# An antibody Fv against a cotton transcription factor

The target is a transcription factor from Gossypium, the cotton genus, or possibly one domain of it. The site combines a helical surface near its C-terminus with a serine- and alanine-rich loop from earlier in the chain.

Target sequence: MDNQSTTTLEEVAAARPSNSSSAATARISDLQLDVKVMGNNDVMIRVQSENVNYPGARLMSALRDLEFQVHHASMSCVNGLMLQDIVAKIPYGLTTEEAIKSALLWKLQQ

Starting Fv: VH: EVTLKESGPALVKPTQTLTLTCTFSGFPPTKLVTMVGWIRQPPGKALEWLANIIEGDVIVYNPSLKNRLTISKDTSKNQVVLTMTNMDPVDTATYYCARESPQATAVWGQGTMVTVSS VL: DIQMTQSPSSLSASVGDRVTITCLASEDINNNLAWYQQKPGKAPKLLIYAADNLESGVPSRFSGSGSGTDYTLTISSLQPEDFATYYCQQTDSFTRTFGGGTKVEIK

Folding the sequences together gives this model.
């Protein structure tokens, strides 16, 4: 069940913006976000990222802000890579894997 | 270069529905989440955020106006549409569309003035 | 909603003065604060994002500071082109509220 939906962010440090806002560039590199919607409004979320900028706290803050009801959370870090696994109830209004992924990505880029 | 342009009526009568279209281009490669927002400014007054629409149809409205606002997008035309029902003279403002990022309202359109009067 | 209280509502200053504008949030916004400059008849322009990051192309006399609920925009030496209205915006919540604005007038 690996990697059903993965999103990669463009690295800010490698970018040379020609005529764009600095705030419009991605802040996180190597972020992989997988979302699988299950029956009964349950979701499984996997986040893999570098262990920088407090990824555990950022994910839990994002889930709180989006009003997910978290049933299970695990976090492990091996060789500087953080892997987080979440099982949660989906909040009202985020009904598709695409919507959940977009909202989480938005919050994680803050 | 990112560009956004607002279009719609300059004059609306009270109780009518305002429909505004934002046409945009030059957004970065598709790996980034695409987001467009609407902000308004009554003459001589402060900026007021109205609504955002994010890729994947995630929509957020200003809570004080949510009963009157609908935002949608047509990705085939690079357009975002805002509707606002039951217009009143206090809704007279310049309406901006903008590219929103998680950290800021980064790129603004030129704005379009909408006057609500009998 | 996170309410943003911006002060002063207006000020007058001379070229070369140090100008300070403050923005108070009703709750902790975790440095998720942006500053904008708006000149008459123009759209706002981003100056600072994430409390203290200067937007590309903005003169270095502009700086942002603060944390928690209290944030400050500083213009170290006011220039004639800095006549404008300045706005803060919290970007912490999805309901991205603006401050009331500060009009800076140059004598």

The structures here are computed rather than measured, as is every verdict on whether a change helps, hurts or maintains binding. Antibody residues carry H: or L: for the heavy or light chain and are numbered sequentially along each; target residues have no prefix.

At the start, H:M35, H:P102, L:F94 and L:R96 gather around W106 on the target's last helix. The backbones of L:T91 and L:D92 hydrogen-bond to Q110 and K107, respectively, while L:Y49, L:E55 and H:S101 meet the loop at S22 and A23. Each trial alters the template, meaning the best design so far, and is compared with it.

## Trial 1: H:V58F

H:V58F is predicted to leave binding about the same. The valine in CDR-H2 rests against A99, whereas the longer phenylalanine reaches L94 and A103 instead. This looks like an even trade of nonpolar contacts, and the template keeps valine.

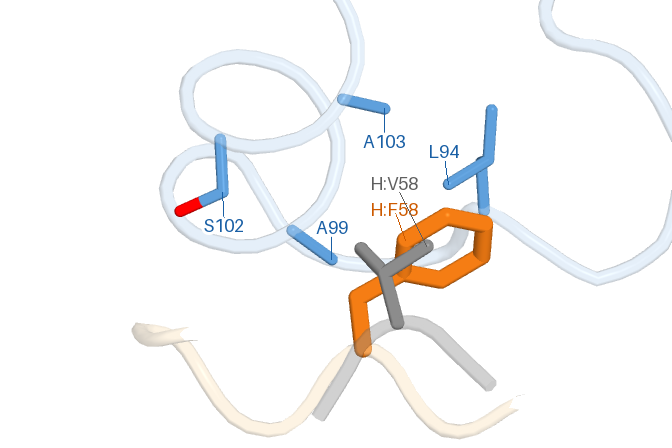
H:V58F, with the old side chain in gray, the new one in orange, and target residues L94, A99, S102 and A103 in blue. Throughout, dashed lines are the polar contacts of just the one model drawn; the text goes by what most predictions agree on, which may be fewer bonds.

## Trial 2: H:P102N

With H:P102N, the Fv is far less likely to bind, by the model. This CDR-H3 proline lies against W106, Q109 and Q110, and its backbone hydrogen-bonds to Q110. The variant cannot be placed reliably. A flexible, polar asparagine probably replaces neither the ring's nonpolar surface nor its restraint on the loop, and proline stays.

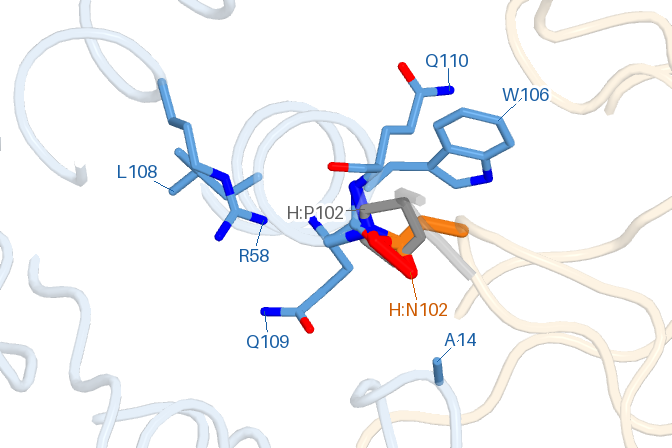
H:P102N, shown with target residues including W106, Q109 and Q110.

## Trial 3: H:V33I

H:V33I makes little difference to predicted binding. Valine in CDR-H1 contacts L105, and isoleucine extends this to S102, W106 and Q109. There seems to be room for the extra carbon, but the wider contact brings no clear benefit, and the change is not kept.

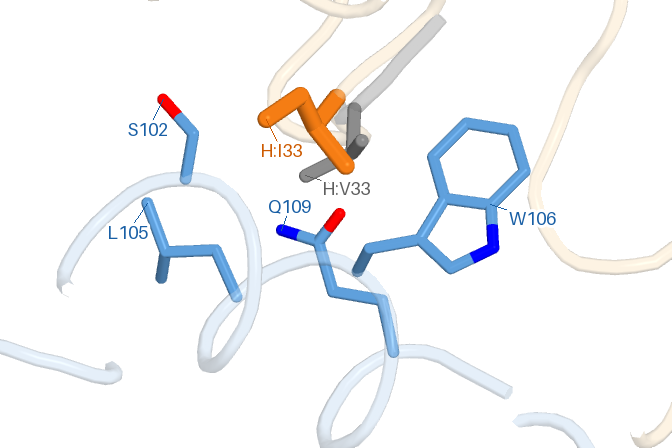
H:V33I beside target residues S102, L105, W106 and Q109.

## Trial 4: H:S101T

H:S101T is predicted to improve binding and enters the template. Serine hydrogen-bonds to the backbone of A23, while threonine only grazes A23 and W106. Meanwhile, Q110 exchanges its hydrogen bond with the H:P102 backbone for one with the L:D92 backbone. The branched side chain may settle CDR-H3 differently, but its own contacts do not explain the gain.

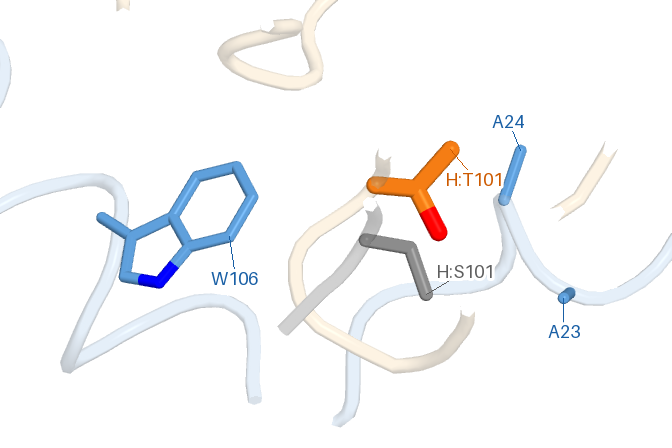
H:S101T with target residues A23, A24 and W106.

## Trial 5: H:V58F

On the threonine-bearing template, H:V58F leaves the Fv about as likely to bind, by the model. The ring again gives up A99 for L94 and A103. The binding pose moves and H:L32 meets I28, but with no net advantage, so valine remains.

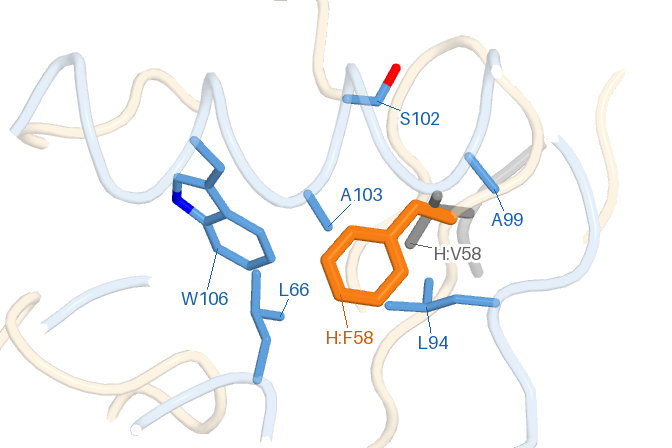
H:V58F among target residues including L94, A99 and A103.

## Trial 6: L:D92N

L:D92N is predicted to impair binding severely and is dropped. The CDR-L3 aspartate hydrogen-bonds through its backbone to K107 and Q110; with asparagine, no dependable arrangement of the complex emerges. Asparagine has the same backbone and a similar size, so the lost negative charge is a plausible cause, particularly beside the positive K107.

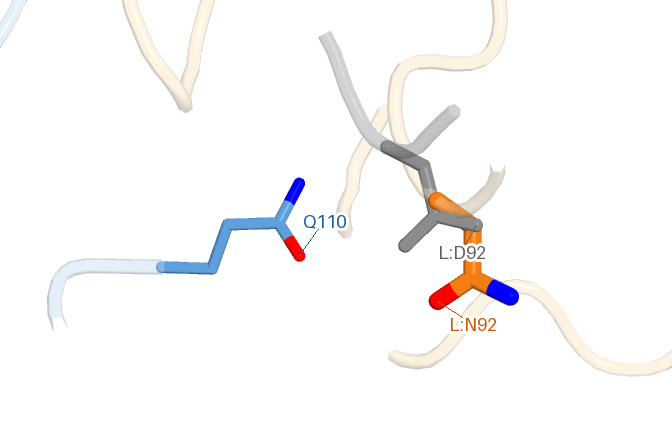
L:D92N and target residue Q110.

## Trial 7: H:A106D

Predicted binding holds steady with H:A106D. Neither alanine nor aspartate makes a persistent target contact from this CDR-H3 position, which may be why the charge is tolerated. H:L32 picks up a contact with T25, but the template is unchanged.

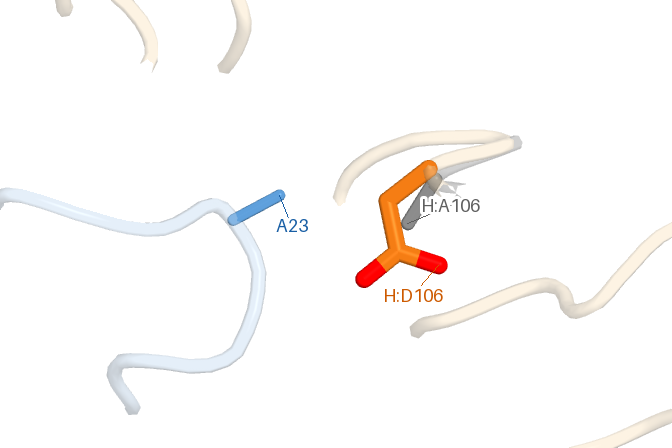
H:A106D with target residue A23, the old binder superimposed on the new pose.

## Trial 8: L:N31Q

L:N31Q is essentially neutral for binding, by the model, and is not carried forward. The CDR-L1 asparagine has no lasting contact with the target, and lengthening the side chain to glutamine creates none.

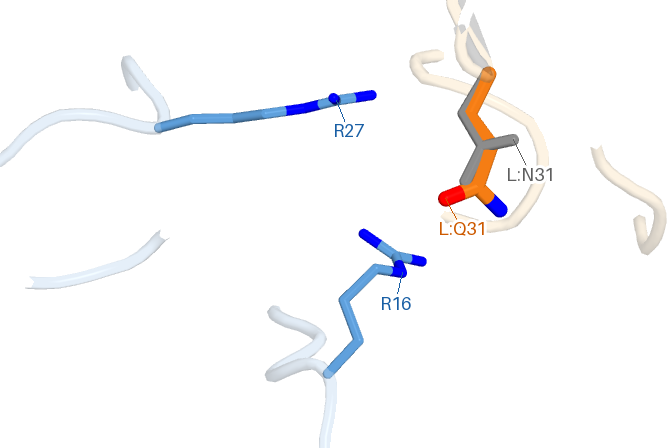
L:N31Q with target residues R16 and R27, the old binder superimposed on the new pose.

## Trial 9: H:P102H

By the model, H:P102H makes the Fv much less likely to bind. Proline's fit against W106, Q109 and Q110 gives way to a complex too uncertain to interpret. Both an amide and an aromatic ring fare badly here, suggesting that proline's compact, rigid shape is what matters. The template retains it.

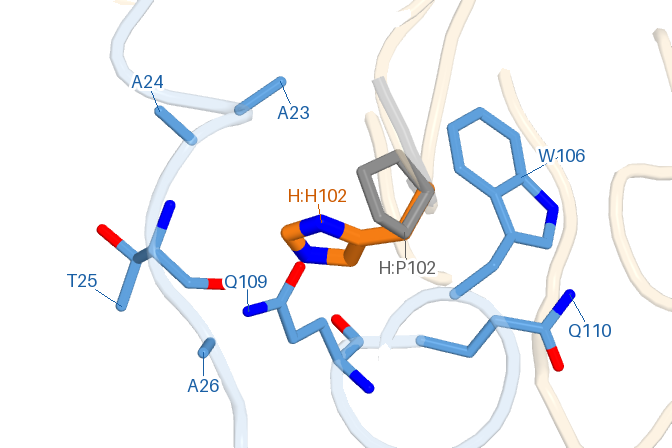
H:P102H laid onto the earlier design's pose, with target residues including W106, Q109 and Q110.

## Trial 10: L:R96Y

L:R96Y is predicted to impair binding. Arginine in CDR-L3 lies against W106, which tyrosine hardly reaches. The Fv shifts, losing the hydrogen bonds from L:E55 to the A23 backbone and from the L:D92 backbone to Q110. A long, flexible, positive side chain may suit the tryptophan ring better than a stiff aromatic one does, and arginine stays.

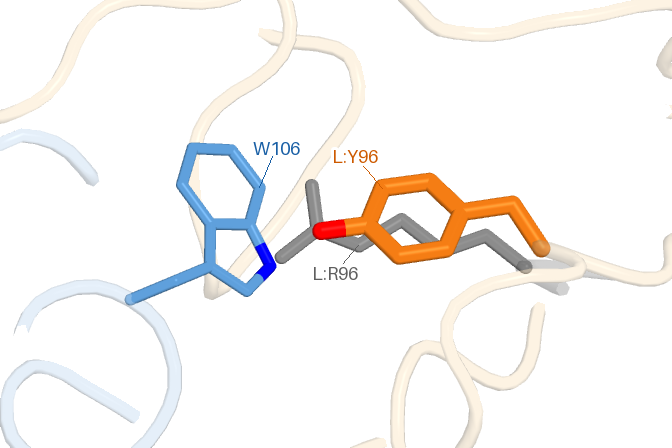
L:R96Y and target residue W106.

## Trial 11: H:I54S

With H:I54S, the Fv is more likely to bind, by the model, and this variant becomes the template. The CDR-H2 isoleucine contacts W106, whereas serine only brushes S102. The pose adjusts, and hydrogen bonds from the H:E55 backbone to S102 and from L:E55 to the A23 backbone disappear. These losses do not account for an improvement; perhaps a smaller residue lets the loop sit more comfortably against the helix.

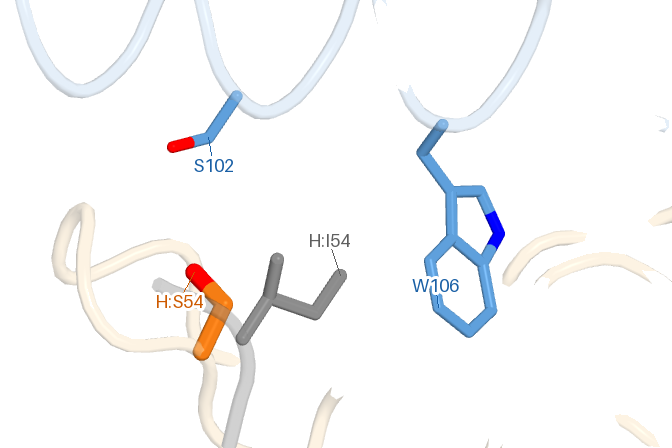
H:I54S with target residues S102 and W106.

## Trial 12: L:N32D

L:N32D is predicted to impair binding, so asparagine remains. Both side chains make only glancing contact with Q110, although the pose moves. The contacts offer no clear explanation. Since Q110 ends the modelled chain, repulsion from its terminal carboxylate is one possibility.

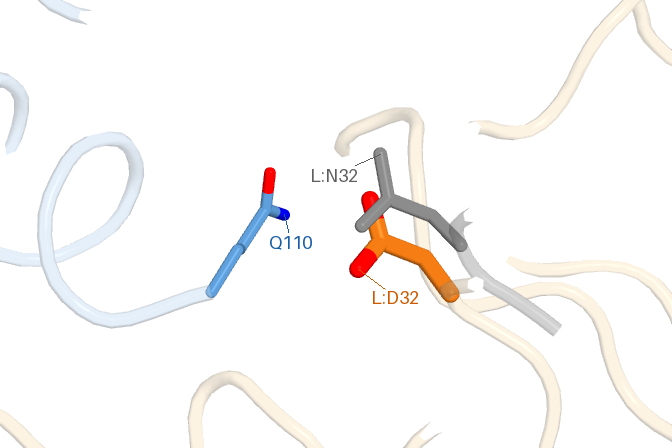
L:N32D and target residue Q110.

## Trial 13: H:V58F

With H:S54 in place, H:V58F is predicted to improve binding and joins the template. Valine here contacts A99 and A103; phenylalanine keeps both and adds L94 and S102. As the Fv resettles, H:S54 hydrogen-bonds to S102, H:G56 forms a backbone-to-backbone hydrogen bond with A99, and H:L32 meets I28.

The same change is neutral in trial 5, whose template differs only in having H:I54. The smaller serine apparently lets the ring and the surrounding loop engage the helix together.

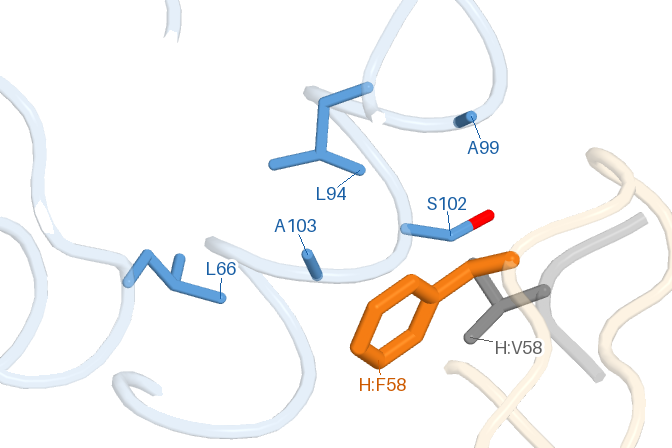
H:V58F with target residues L66, L94, A99, S102 and A103.

## Trial 14: H:T101S

The reversion H:T101S leaves predicted binding much as it is. Threonine now rests on A24, while serine just skims W106. H:L32 loses I28, and L:E55 loses its packing against S22 and its hydrogen bond to the A23 backbone. Threonine stays, though its earlier advantage seems to depend on context, perhaps mattering less once CDR-H2 is well seated.

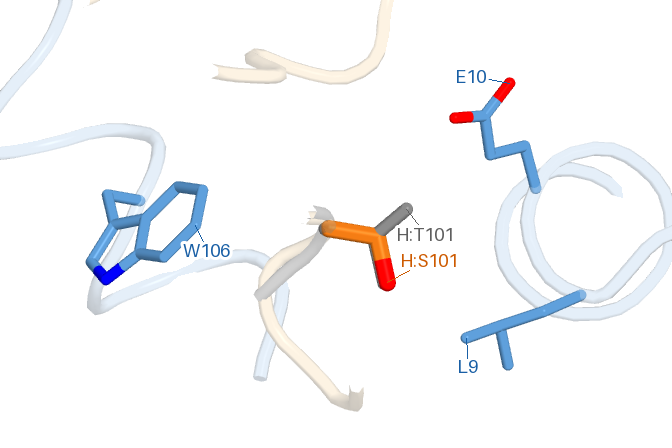
H:T101S with target residues L9, E10 and W106, the old binder superimposed on the new pose.

## Trial 15: H:F58M

H:F58M leaves the Fv less likely to bind, by the model, and phenylalanine is retained. Methionine keeps S102 and A103 but lets go of L94 and A99. The pose shifts, and the H:S54 and H:G56 hydrogen bonds vanish along with the H:L32 contact to I28. Hydrophobicity alone seems insufficient: the broad, rigid ring probably helps position the loop.

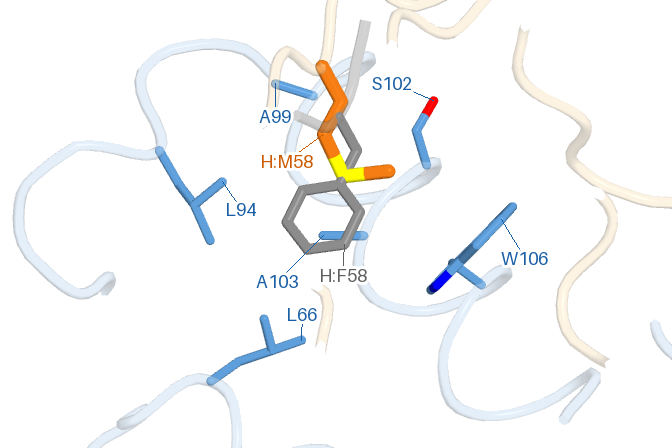
H:F58M among target residues including L94, A99, S102 and A103.

## The resulting design

The best design is that of trial 13, carrying H:I54S, H:V58F and H:S101T. By the model, it is far more likely to bind than the starting Fv, and its interface is predicted with confidence.

Final Fv: VH: EVTLKESGPALVKPTQTLTLTCTFSGFPPTKLVTMVGWIRQPPGKALEWLANISEGDFIVYNPSLKNRLTISKDTSKNQVVLTMTNMDPVDTATYYCARETPQATAVWGQGTMVTVSS VL: DIQMTQSPSSLSASVGDRVTITCLASEDINNNLAWYQQKPGKAPKLLIYAADNLESGVPSRFSGSGSGTDYTLTISSLQPEDFATYYCQQTDSFTRTFGGGTKVEIK

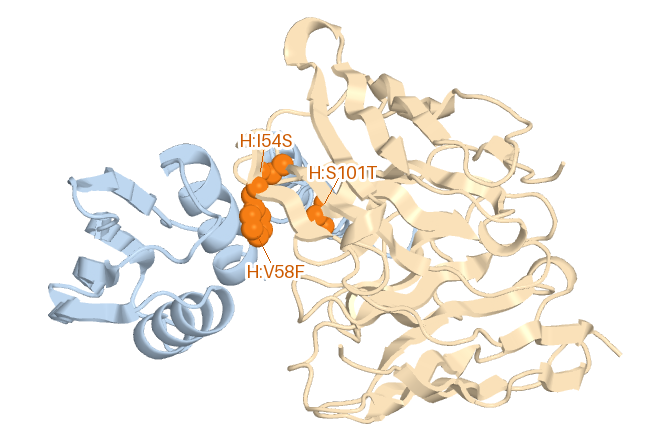
The whole final complex, with the target in pale blue, the Fv in pale orange and side chains that differ from the start as orange spheres.

## What this target wants

The predictions favor an interface centered on W106, enclosed by H:V33, H:M35, H:P102, L:F94 and L:R96. Among the residues tested, the rigid H:P102 and the acidic L:D92 near K107 matter most, and the long, positive L:R96 is preferred to tyrosine.

Along the helix at A99, S102 and A103, they favor the aromatic H:F58, which also reaches L94, paired with the small, polar H:S54. The loop from S22 to A24 is held by L:Y49, L:E55 and a small hydroxyl-bearing residue at H:101, where threonine does at least as well as serine. H:33, H:106 and L:31 tolerate the changes tried.

The predictions argue against replacing H:P102, neutralizing L:D92, adding a negative charge at L:32, or swapping the H:F58 ring for a flexible chain. They also disfavor a bulky isoleucine at H:54, beside which that ring brings no computed gain.